# Nanobody edits against a Legionella putative NTP binding protein

Target, a putative NTP binding protein from Legionella: MMQQSLEFKLSNELTFDTVESDYKRLLKAIQDNDTKNFCLDLQHVTECDSAGLALLIEAKRLCKQYDKSLLIHGMSKDIYALAKFGGVEVMINDKQ

Starting nanobody (the binder, numbered sequentially): EVQLVESGGGLVQAGGSLRLSCVASGITIENNQLAWYRQPPGNERDWVATIVDDELFYADSVKGRFTVSRDNAKNTLYLQMNSLEPEDTATYYCWDQDDEIWGQGTLVTVSS

Predicted structure:
């Protein structure tokens, strides 16, 4: 079995000011790595706005486009509540 | 009725160990993403550890000291906490992310 996971760390803030840079870094990591399983570790994320939520959705879409899975974990209770308020928790909880 | 019930908290000296249990009833936790969170006094509830399938994830502050595990036959999630420090003092909560259910919490106090 050739299963290995790559942990990708986002910026400490997931906001309008940071999402373009994070997107570019994520896309490059997806393109440059043969691994099938990506994990986003959100434990250091202290702030998230609607642009940040859109980035999480796009991360799932990109991984699916490149035939990769994405697991998102480590959110504080407050960040998860924001994602749920924004209607994106189902996509975030999808382990594929 | 669906619930998660934590137990095993208490007062312990720095350097000590505790094992927390979270017993689920009304649901089966075998295939769920399960986590421990903790809320230090006066602070927000933050992530500690996650178990999903065969993968284990830990907050940086607890890596190497805490171990999350699950016993599917007992429908129970565990957190083994070693080398406890005063900053580990918090109410610890069990979280079933798939069912979006929190436990009631168990208080851990680590004294110097």
């Amino acid at each position: 079995m050739m299963q290995q996971s790559l942990e990708f760390k986002l910026s400490n803030e997931l906001t309008f000011d940071t999402v373009e840079s994070d997107y570019k870094r994520l896309l490059k990591a997806i393109q440059d790595n043969d691994t099938k399983n990506f994990c986003l570790d959100l434990q250091h994320v202290t702030e998230c706005d609607s642009a940040g939520l859109a980035l999480l959705i796009e991360a799932k879409r990109l991984c699916k486009q490149y035939d990769k899975s994405l697991l998102i974990h480590g959110m504080s209770k407050d960040i998860y509540a924001l994602a749920k308020f924004g209607g994106v928790e189902v996509m975030i909880n999808d382990k594929q | 009725e669906v619930q998660l019930v934590e137990s095993g908290g208490g007062l312990v000296q720095a350097g000590g160990s505790l094992r927390l249990s979270c017993v689920a009833s009304g649901i089966t936790i075998e295939n769920n993403q399960l986590a421990w969170y903790r809320q230090p006094p006066g602070n927000e509830r933050d992530w500690v550890a996650t178990i999903v399938d065969d993968e284990l994830f830990y907050a940086d502050s607890v890596k190497g000291r805490f171990t999350v595990s699950r016993d599917n036959a007992k429908n129970t999630l565990y957190l083994q906490m070693n080398s406890l420090e005063p900053e580990d003092t918090a109410t610890y909560y069990c979280w079933d992310q798939d069912d979006e259910i929190w436990g009631q919490g168990t208080l851990v106090t680590v004294s110097s």

All structures and effects on binding described here are computed by a model, not measured.

## p.Glu100Phe

With p.Glu100Phe in CDR3, predicted affinity decreases sharply. In the parent, the starting design, Glu100 hydrogen-bonds to target Tyr80 and forms a salt bridge with target Lys84, despite the like charge of nearby target Glu89. Phenylalanine can make neither bond, which may explain why the variant has no reliable binding pose.

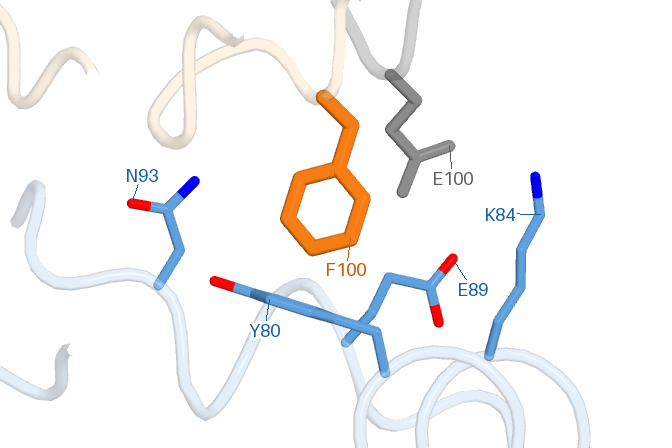
p.Glu100Phe near target Tyr80, Lys84, Glu89 and Asn93, with the old side chain gray, the new one orange and target residues blue. Throughout, dashed lines are the polar contacts of just the one model drawn; the text counts only contacts that most of the models share.

## p.Asn31Arg and p.Glu55Arg

Together, p.Asn31Arg in CDR1 and p.Glu55Arg in CDR2 are expected to enhance affinity. Binder position 31 only grazes target Lys95, before and after. Position 55 trades a hydrogen bond to target Ser5 for light contact with Asn37, Cys39 and Leu71. These contacts do not explain the gain, and neither edit can be credited alone. This variant becomes the parent.

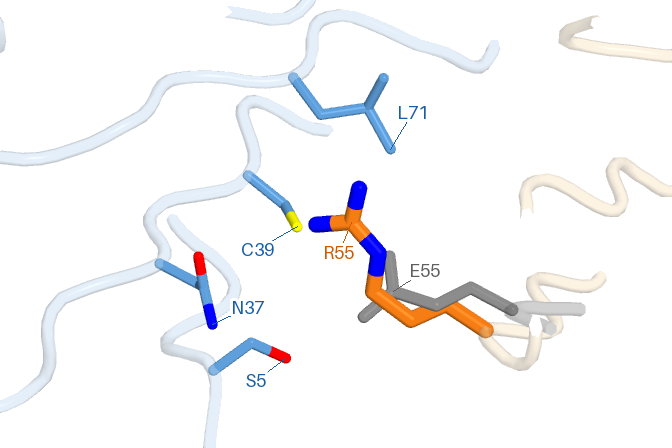
p.Glu55Arg with target Ser5, Asn37, Cys39 and Leu71.

## p.Tyr58Phe and p.Ala59Pro

Predicted affinity decreases steeply with the CDR2 pair p.Tyr58Phe and p.Ala59Pro. Both original residues merely brush target Gln43, yet the variant cannot be placed with confidence. Losing a hydroxyl or constraining the backbone with proline might disturb neighboring binder Asp60, which bonds to target Lys9, Gln43 and His44.

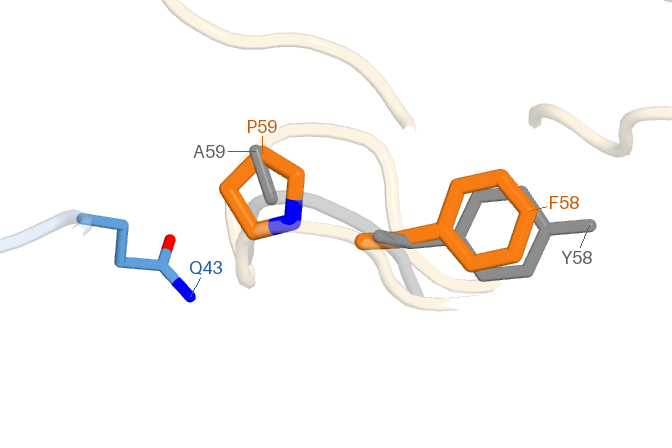
p.Tyr58Phe and p.Ala59Pro overlaid on the parent's pose, beside target Gln43.

## p.Val52Ile and p.Ala59Lys

Combining p.Val52Ile and p.Ala59Lys in CDR2 is expected to reduce affinity greatly. Binder Val52 rests against target Leu71 and Lys95, while Ala59 lies at the edge of target Gln43. No dependable pose emerges. Both replacements are larger, so crowding is plausible, but their effects cannot be separated.

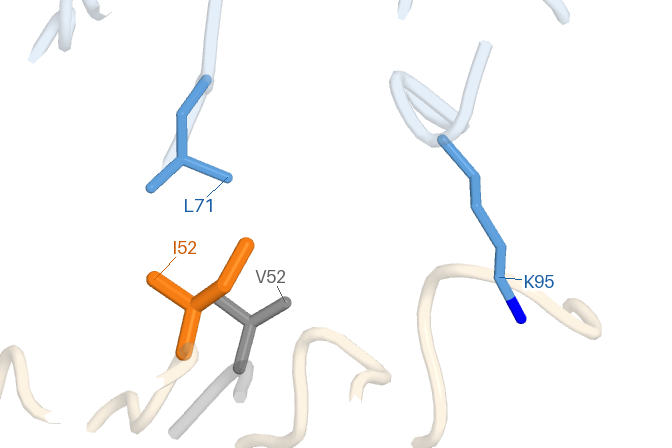
p.Val52Ile with target Leu71 and Lys95.

## p.Asp53Asn

The CDR2 edit p.Asp53Asn decreases predicted affinity. Neither residue keeps steady contact with the target. Elsewhere, binder Tyr37 loses its packing against target Ser76, and binder Arg45 its backbone hydrogen bond with target Lys77, suggesting an indirect effect on how the nanobody sits.

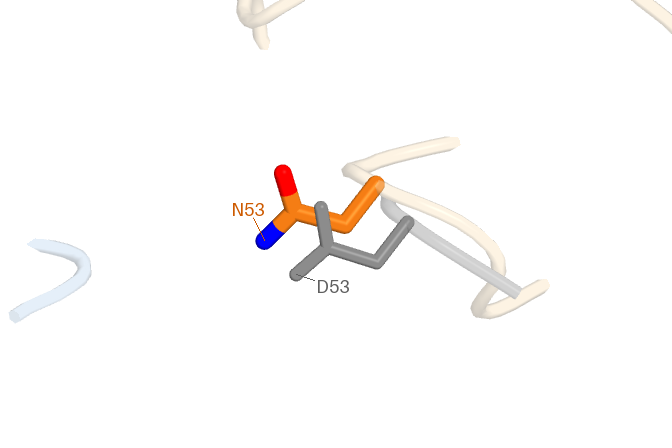
p.Asp53Asn, with no target residue close enough to draw.

## p.Glu30Ser

For p.Glu30Ser in CDR1, predicted affinity decreases. This position also lacks lasting target contact with either side chain. The same Tyr37 and Arg45 contacts disappear, and binder Trp47 comes away from target His73. The effect again looks indirect, with no evident mechanism.

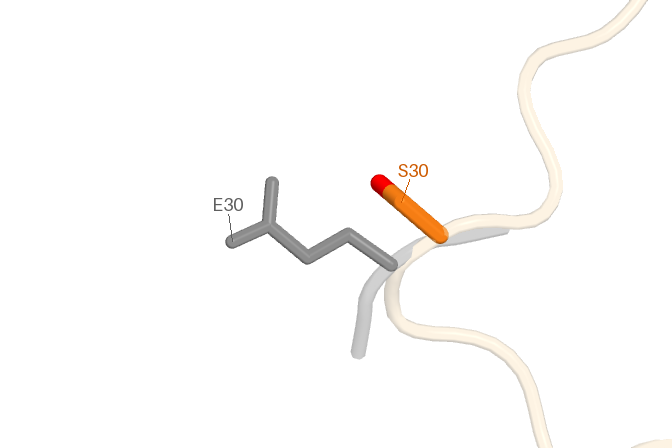
p.Glu30Ser, with no target residue within drawing range.

## p.Asp98Lys

A large decrease in predicted affinity follows p.Asp98Lys in CDR3. Binder Asp98 forms a salt bridge with target Lys95, whereas lysine finds no steady partner and is probably repelled. Neighboring binder Gln97 also loses its hydrogen bond to target Asn93.

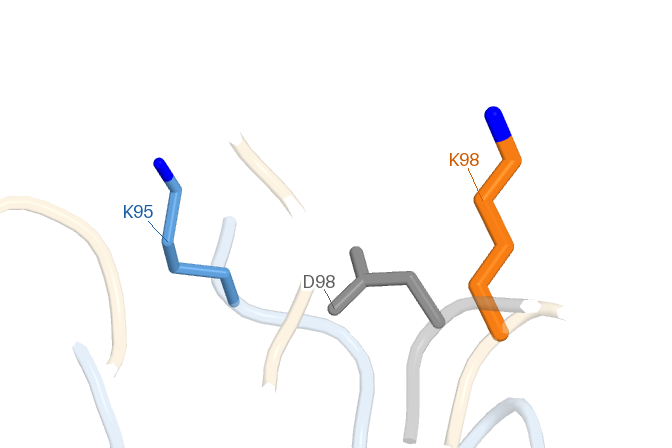
p.Asp98Lys with target Lys95.

## p.Phe57Tyr

The CDR2 edit p.Phe57Tyr is expected to reduce affinity markedly. Binder Phe57 lies against target Glu7, Cys39, Leu71 and His73, on a surface of strands. With tyrosine the pose becomes uncertain, perhaps because this patch lacks room or a bonding partner for the added hydroxyl.

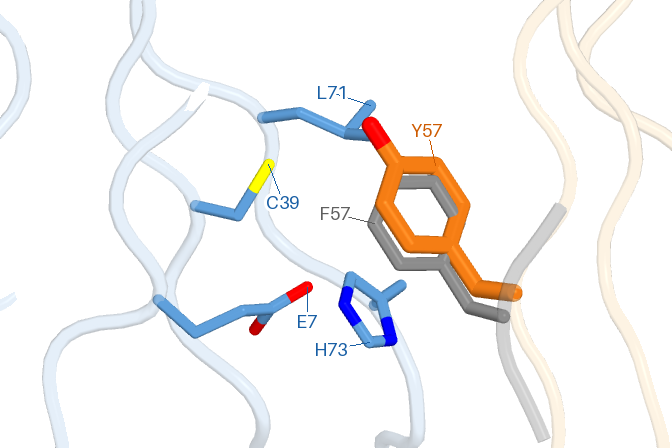
p.Phe57Tyr with target Glu7, Cys39, Leu71 and His73.

## p.Asp98Arg

Predicted affinity decreases drastically with p.Asp98Arg. The edit removes the acid that pairs with target Lys95, and no trustworthy pose is found. Arginine and lysine both fare badly, consistent with a need for negative charge at this binder position.

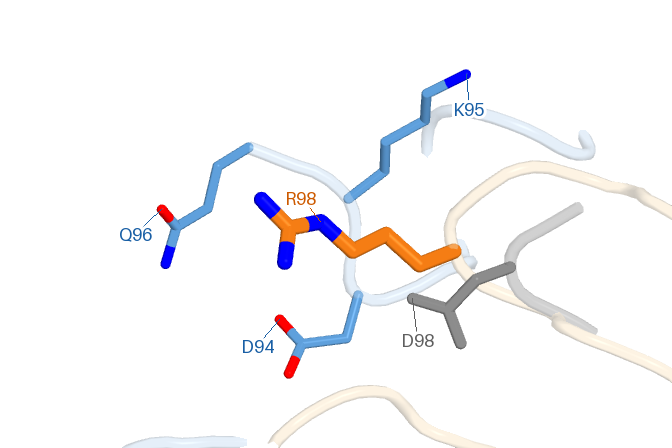
p.Asp98Arg with target Asp94, Lys95 and Gln96.

## p.Phe57Leu

With p.Phe57Leu, predicted affinity increases. Binder Leu57 keeps the packing against target His73 but gives up that with Glu7, Cys39 and Leu71. Alongside the tyrosine result, this suggests that a compact, nonpolar side chain fits more easily than a ring, even though it touches less. The edit is carried into the parent.

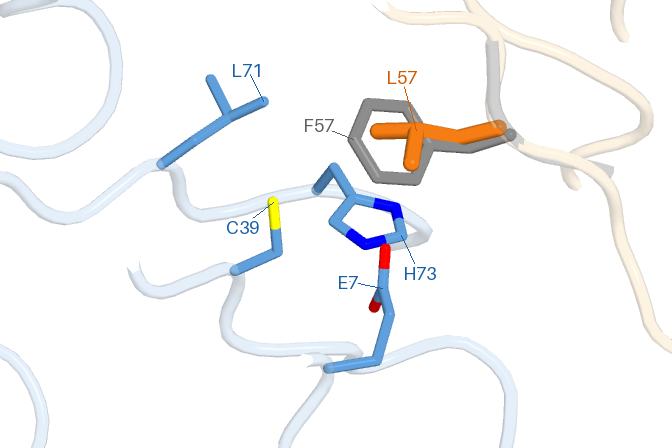
p.Phe57Leu with target Glu7, Cys39, Leu71 and His73.

## p.Glu100Asp

Predicted affinity is essentially unchanged by p.Glu100Asp. The shorter acid keeps the salt bridge with target Lys84 and packs against that residue, but loses the hydrogen bond to Tyr80. Binder Glu44 also leaves target Asp78, and Arg45 loses its backbone bond with target Lys77. Charge appears to matter more than length here. The parent keeps Glu100.

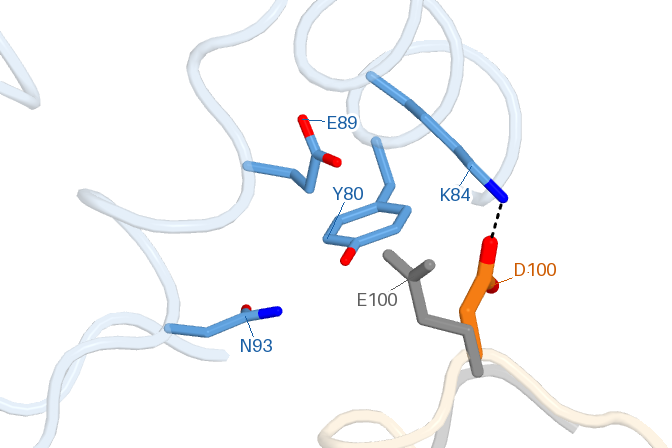
p.Glu100Asp with target Tyr80, Lys84, Glu89 and Asn93.

## p.Gln33Arg

The CDR1 edit p.Gln33Arg is expected to enhance affinity. Binder Gln33 only skims target Leu71, Ile72, His73 and Lys95. Arginine lays its longer side chain against Leu71 and hydrogen-bonds to the backbone of Ile72, which likely anchors a previously loose contact. Arg33 joins the parent.

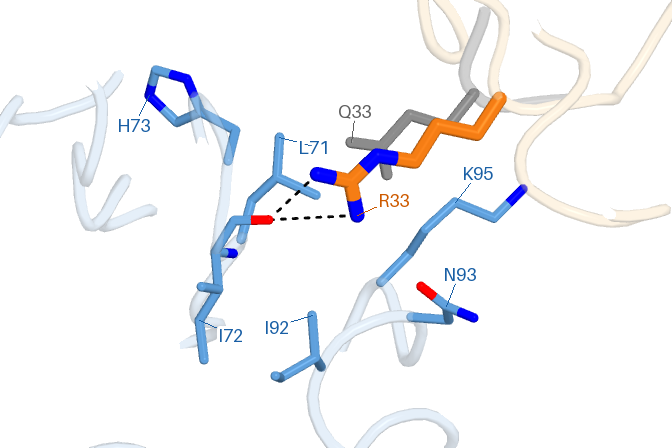
p.Gln33Arg with target Leu71, Ile72, His73, Ile92, Asn93 and Lys95.

## p.Leu57Tyr

Introducing p.Leu57Tyr greatly decreases predicted affinity. Where leucine sits against target His73, tyrosine again leaves the complex without a convincing pose. Its bulk and polar tip seem poorly tolerated in both backgrounds.

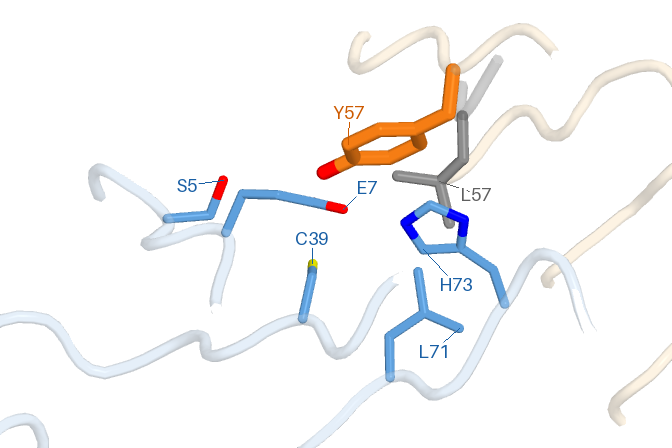
p.Leu57Tyr with target Ser5, Glu7, Cys39, Leu71 and His73.

## p.Arg33Glu

The charge reversal p.Arg33Glu is expected to reduce affinity severely. Binder Arg33 contacts target Leu71 and the Ile72 backbone, while the glutamate variant has no settled pose. A carboxylate cannot donate a hydrogen bond as arginine does, and may be repelled by backbone oxygens.

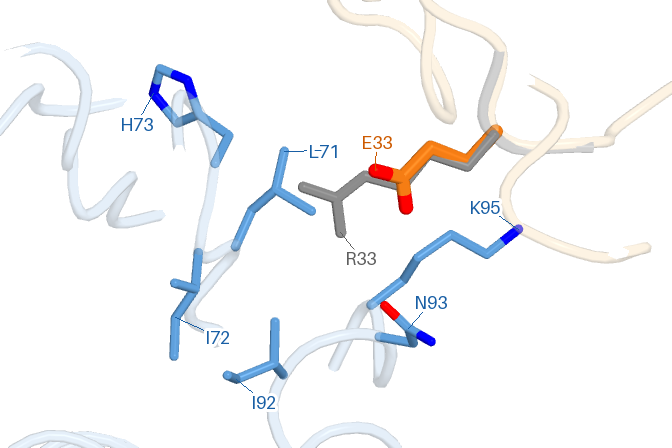
p.Arg33Glu overlaid on the parent's pose, with target Leu71, Ile72, His73, Ile92, Asn93 and Lys95.

## p.Arg55Gly

Predicted affinity decreases substantially for p.Arg55Gly. In the current parent, binder Arg55 packs against target Leu71. Glycine removes that side chain and may loosen CDR2, either of which could account for the lack of a reliable pose.

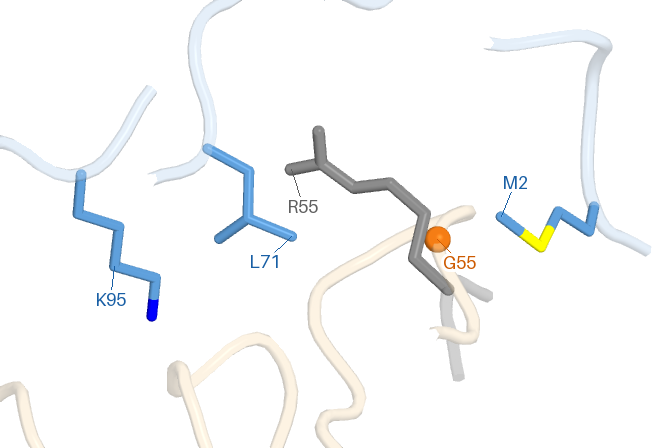
p.Arg55Gly with target Met2, Leu71 and Lys95.

## p.Arg33Lys

With p.Arg33Lys, predicted affinity decreases sharply. Lysine keeps the contacts with target Leu71 and Ile72 and adds a salt bridge to Asp94. However, binder Arg31 loses a backbone hydrogen bond to target Lys95, and Val52 stops packing against it. Binder Glu100 nears the like-charged target Glu89, although binder Lys63 moves away from target Lys9. The new bridge may come at the cost of the hold on Lys95.

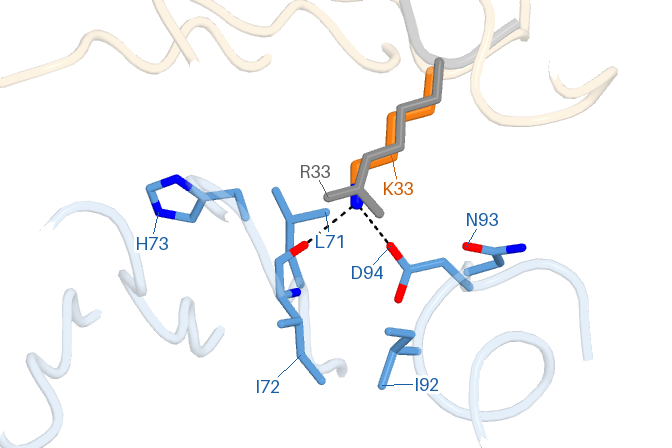
p.Arg33Lys with target Leu71, Ile72, His73, Ile92, Asn93 and Asp94.

## p.Val52Ala and p.Glu100Asn

The pair p.Val52Ala and p.Glu100Asn is expected to reduce affinity greatly. Binder Ala52 contacts target Leu71 instead of Lys95. Asn100 hydrogen-bonds to target Tyr80 and Glu89 but lacks the Lys84 salt bridge. Binder Arg33 shifts from target Ile72 to Asn93 and Lys95, Tyr37 and Glu44 lose contacts with target Ser76, and Arg45 approaches the like charge of target Lys77. The lost bridge is a plausible cause, but neither edit is isolated.

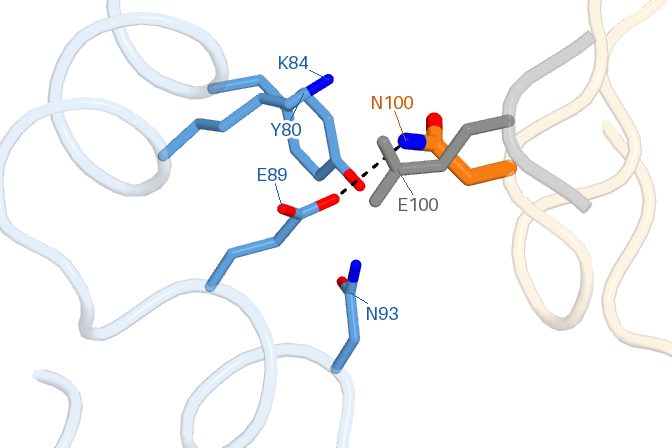
p.Glu100Asn with target Tyr80, Lys84, Glu89 and Asn93.

## p.Arg33His

Predicted affinity decreases with p.Arg33His. Histidine hydrogen-bonds to target Asp94 in place of arginine's contacts with Leu71 and Ile72. Binder Asp98 gains packing against target Lys95, but Arg31 and Val52 lose their contacts with it, as they do with Lys33. Positive charge or hydrogen bonding alone seems insufficient to replace arginine's reach and shape.

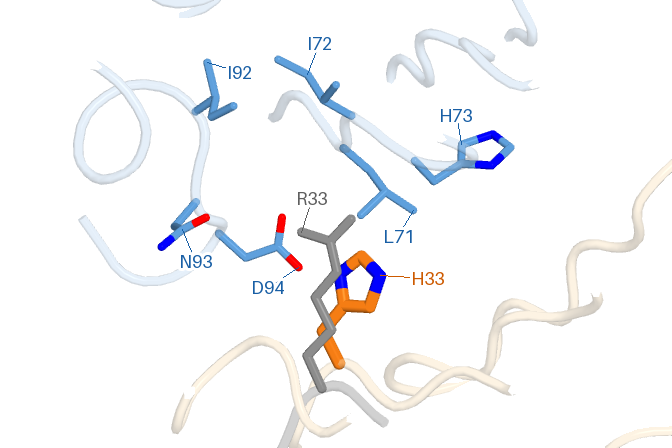
p.Arg33His with target Leu71, Ile72, His73, Ile92, Asn93 and Asp94.

## Resulting design and target preferences

The best design carries p.Asn31Arg, p.Gln33Arg, p.Glu55Arg and p.Phe57Leu. Its modelled interface is confident, and its predicted affinity is far higher than that of the starting nanobody.

Final sequence: EVQLVESGGGLVQAGGSLRLSCVASGITIERNRLAWYRQPPGNERDWVATIVDDRLLYADSVKGRFTVSRDNAKNTLYLQMNSLEPEDTATYYCWDQDDEIWGQGTLVTVSS

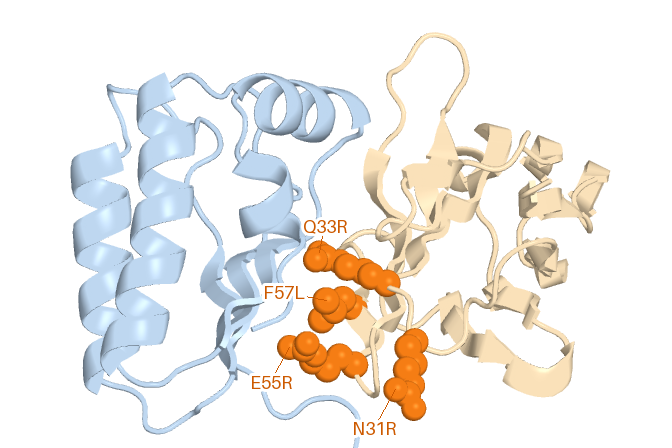
The final complex, with the target pale blue, the binder pale orange and side chains that differ from the start as orange spheres.

Along the target's Leu71 to His73 strand, the predictions favor arginine at binder position 33 for packing and backbone hydrogen bonding, and a compact hydrophobic leucine at 57. They support keeping Arg55 against target Leu71, along with Arg31 and Val52 against target Lys95, although the two arginines arrived together and Val52 was never edited alone. In CDR3 they favor acids facing the target's lysines: aspartate at 98 for Lys95, and glutamate or aspartate at 100 for Lys84.

Unedited binder residues carry the rest of the modelled interface. Tyr37, Glu44, Arg45, Trp47 and Trp102 cover target His73 to Asp78, and Asp60 bonds to target Lys9, Gln43 and His44. Trp95 packs against target Tyr80, and Gln97 hydrogen-bonds to target Asn93.

The predictions disfavor tyrosine at binder position 57, glycine at 55, a basic residue at 98, phenylalanine at 100, and glutamate, lysine or histidine at 33. They also argue against the paired edits involving Ala59, and for retaining Glu30 and Asp53 even though neither steadily touches the target.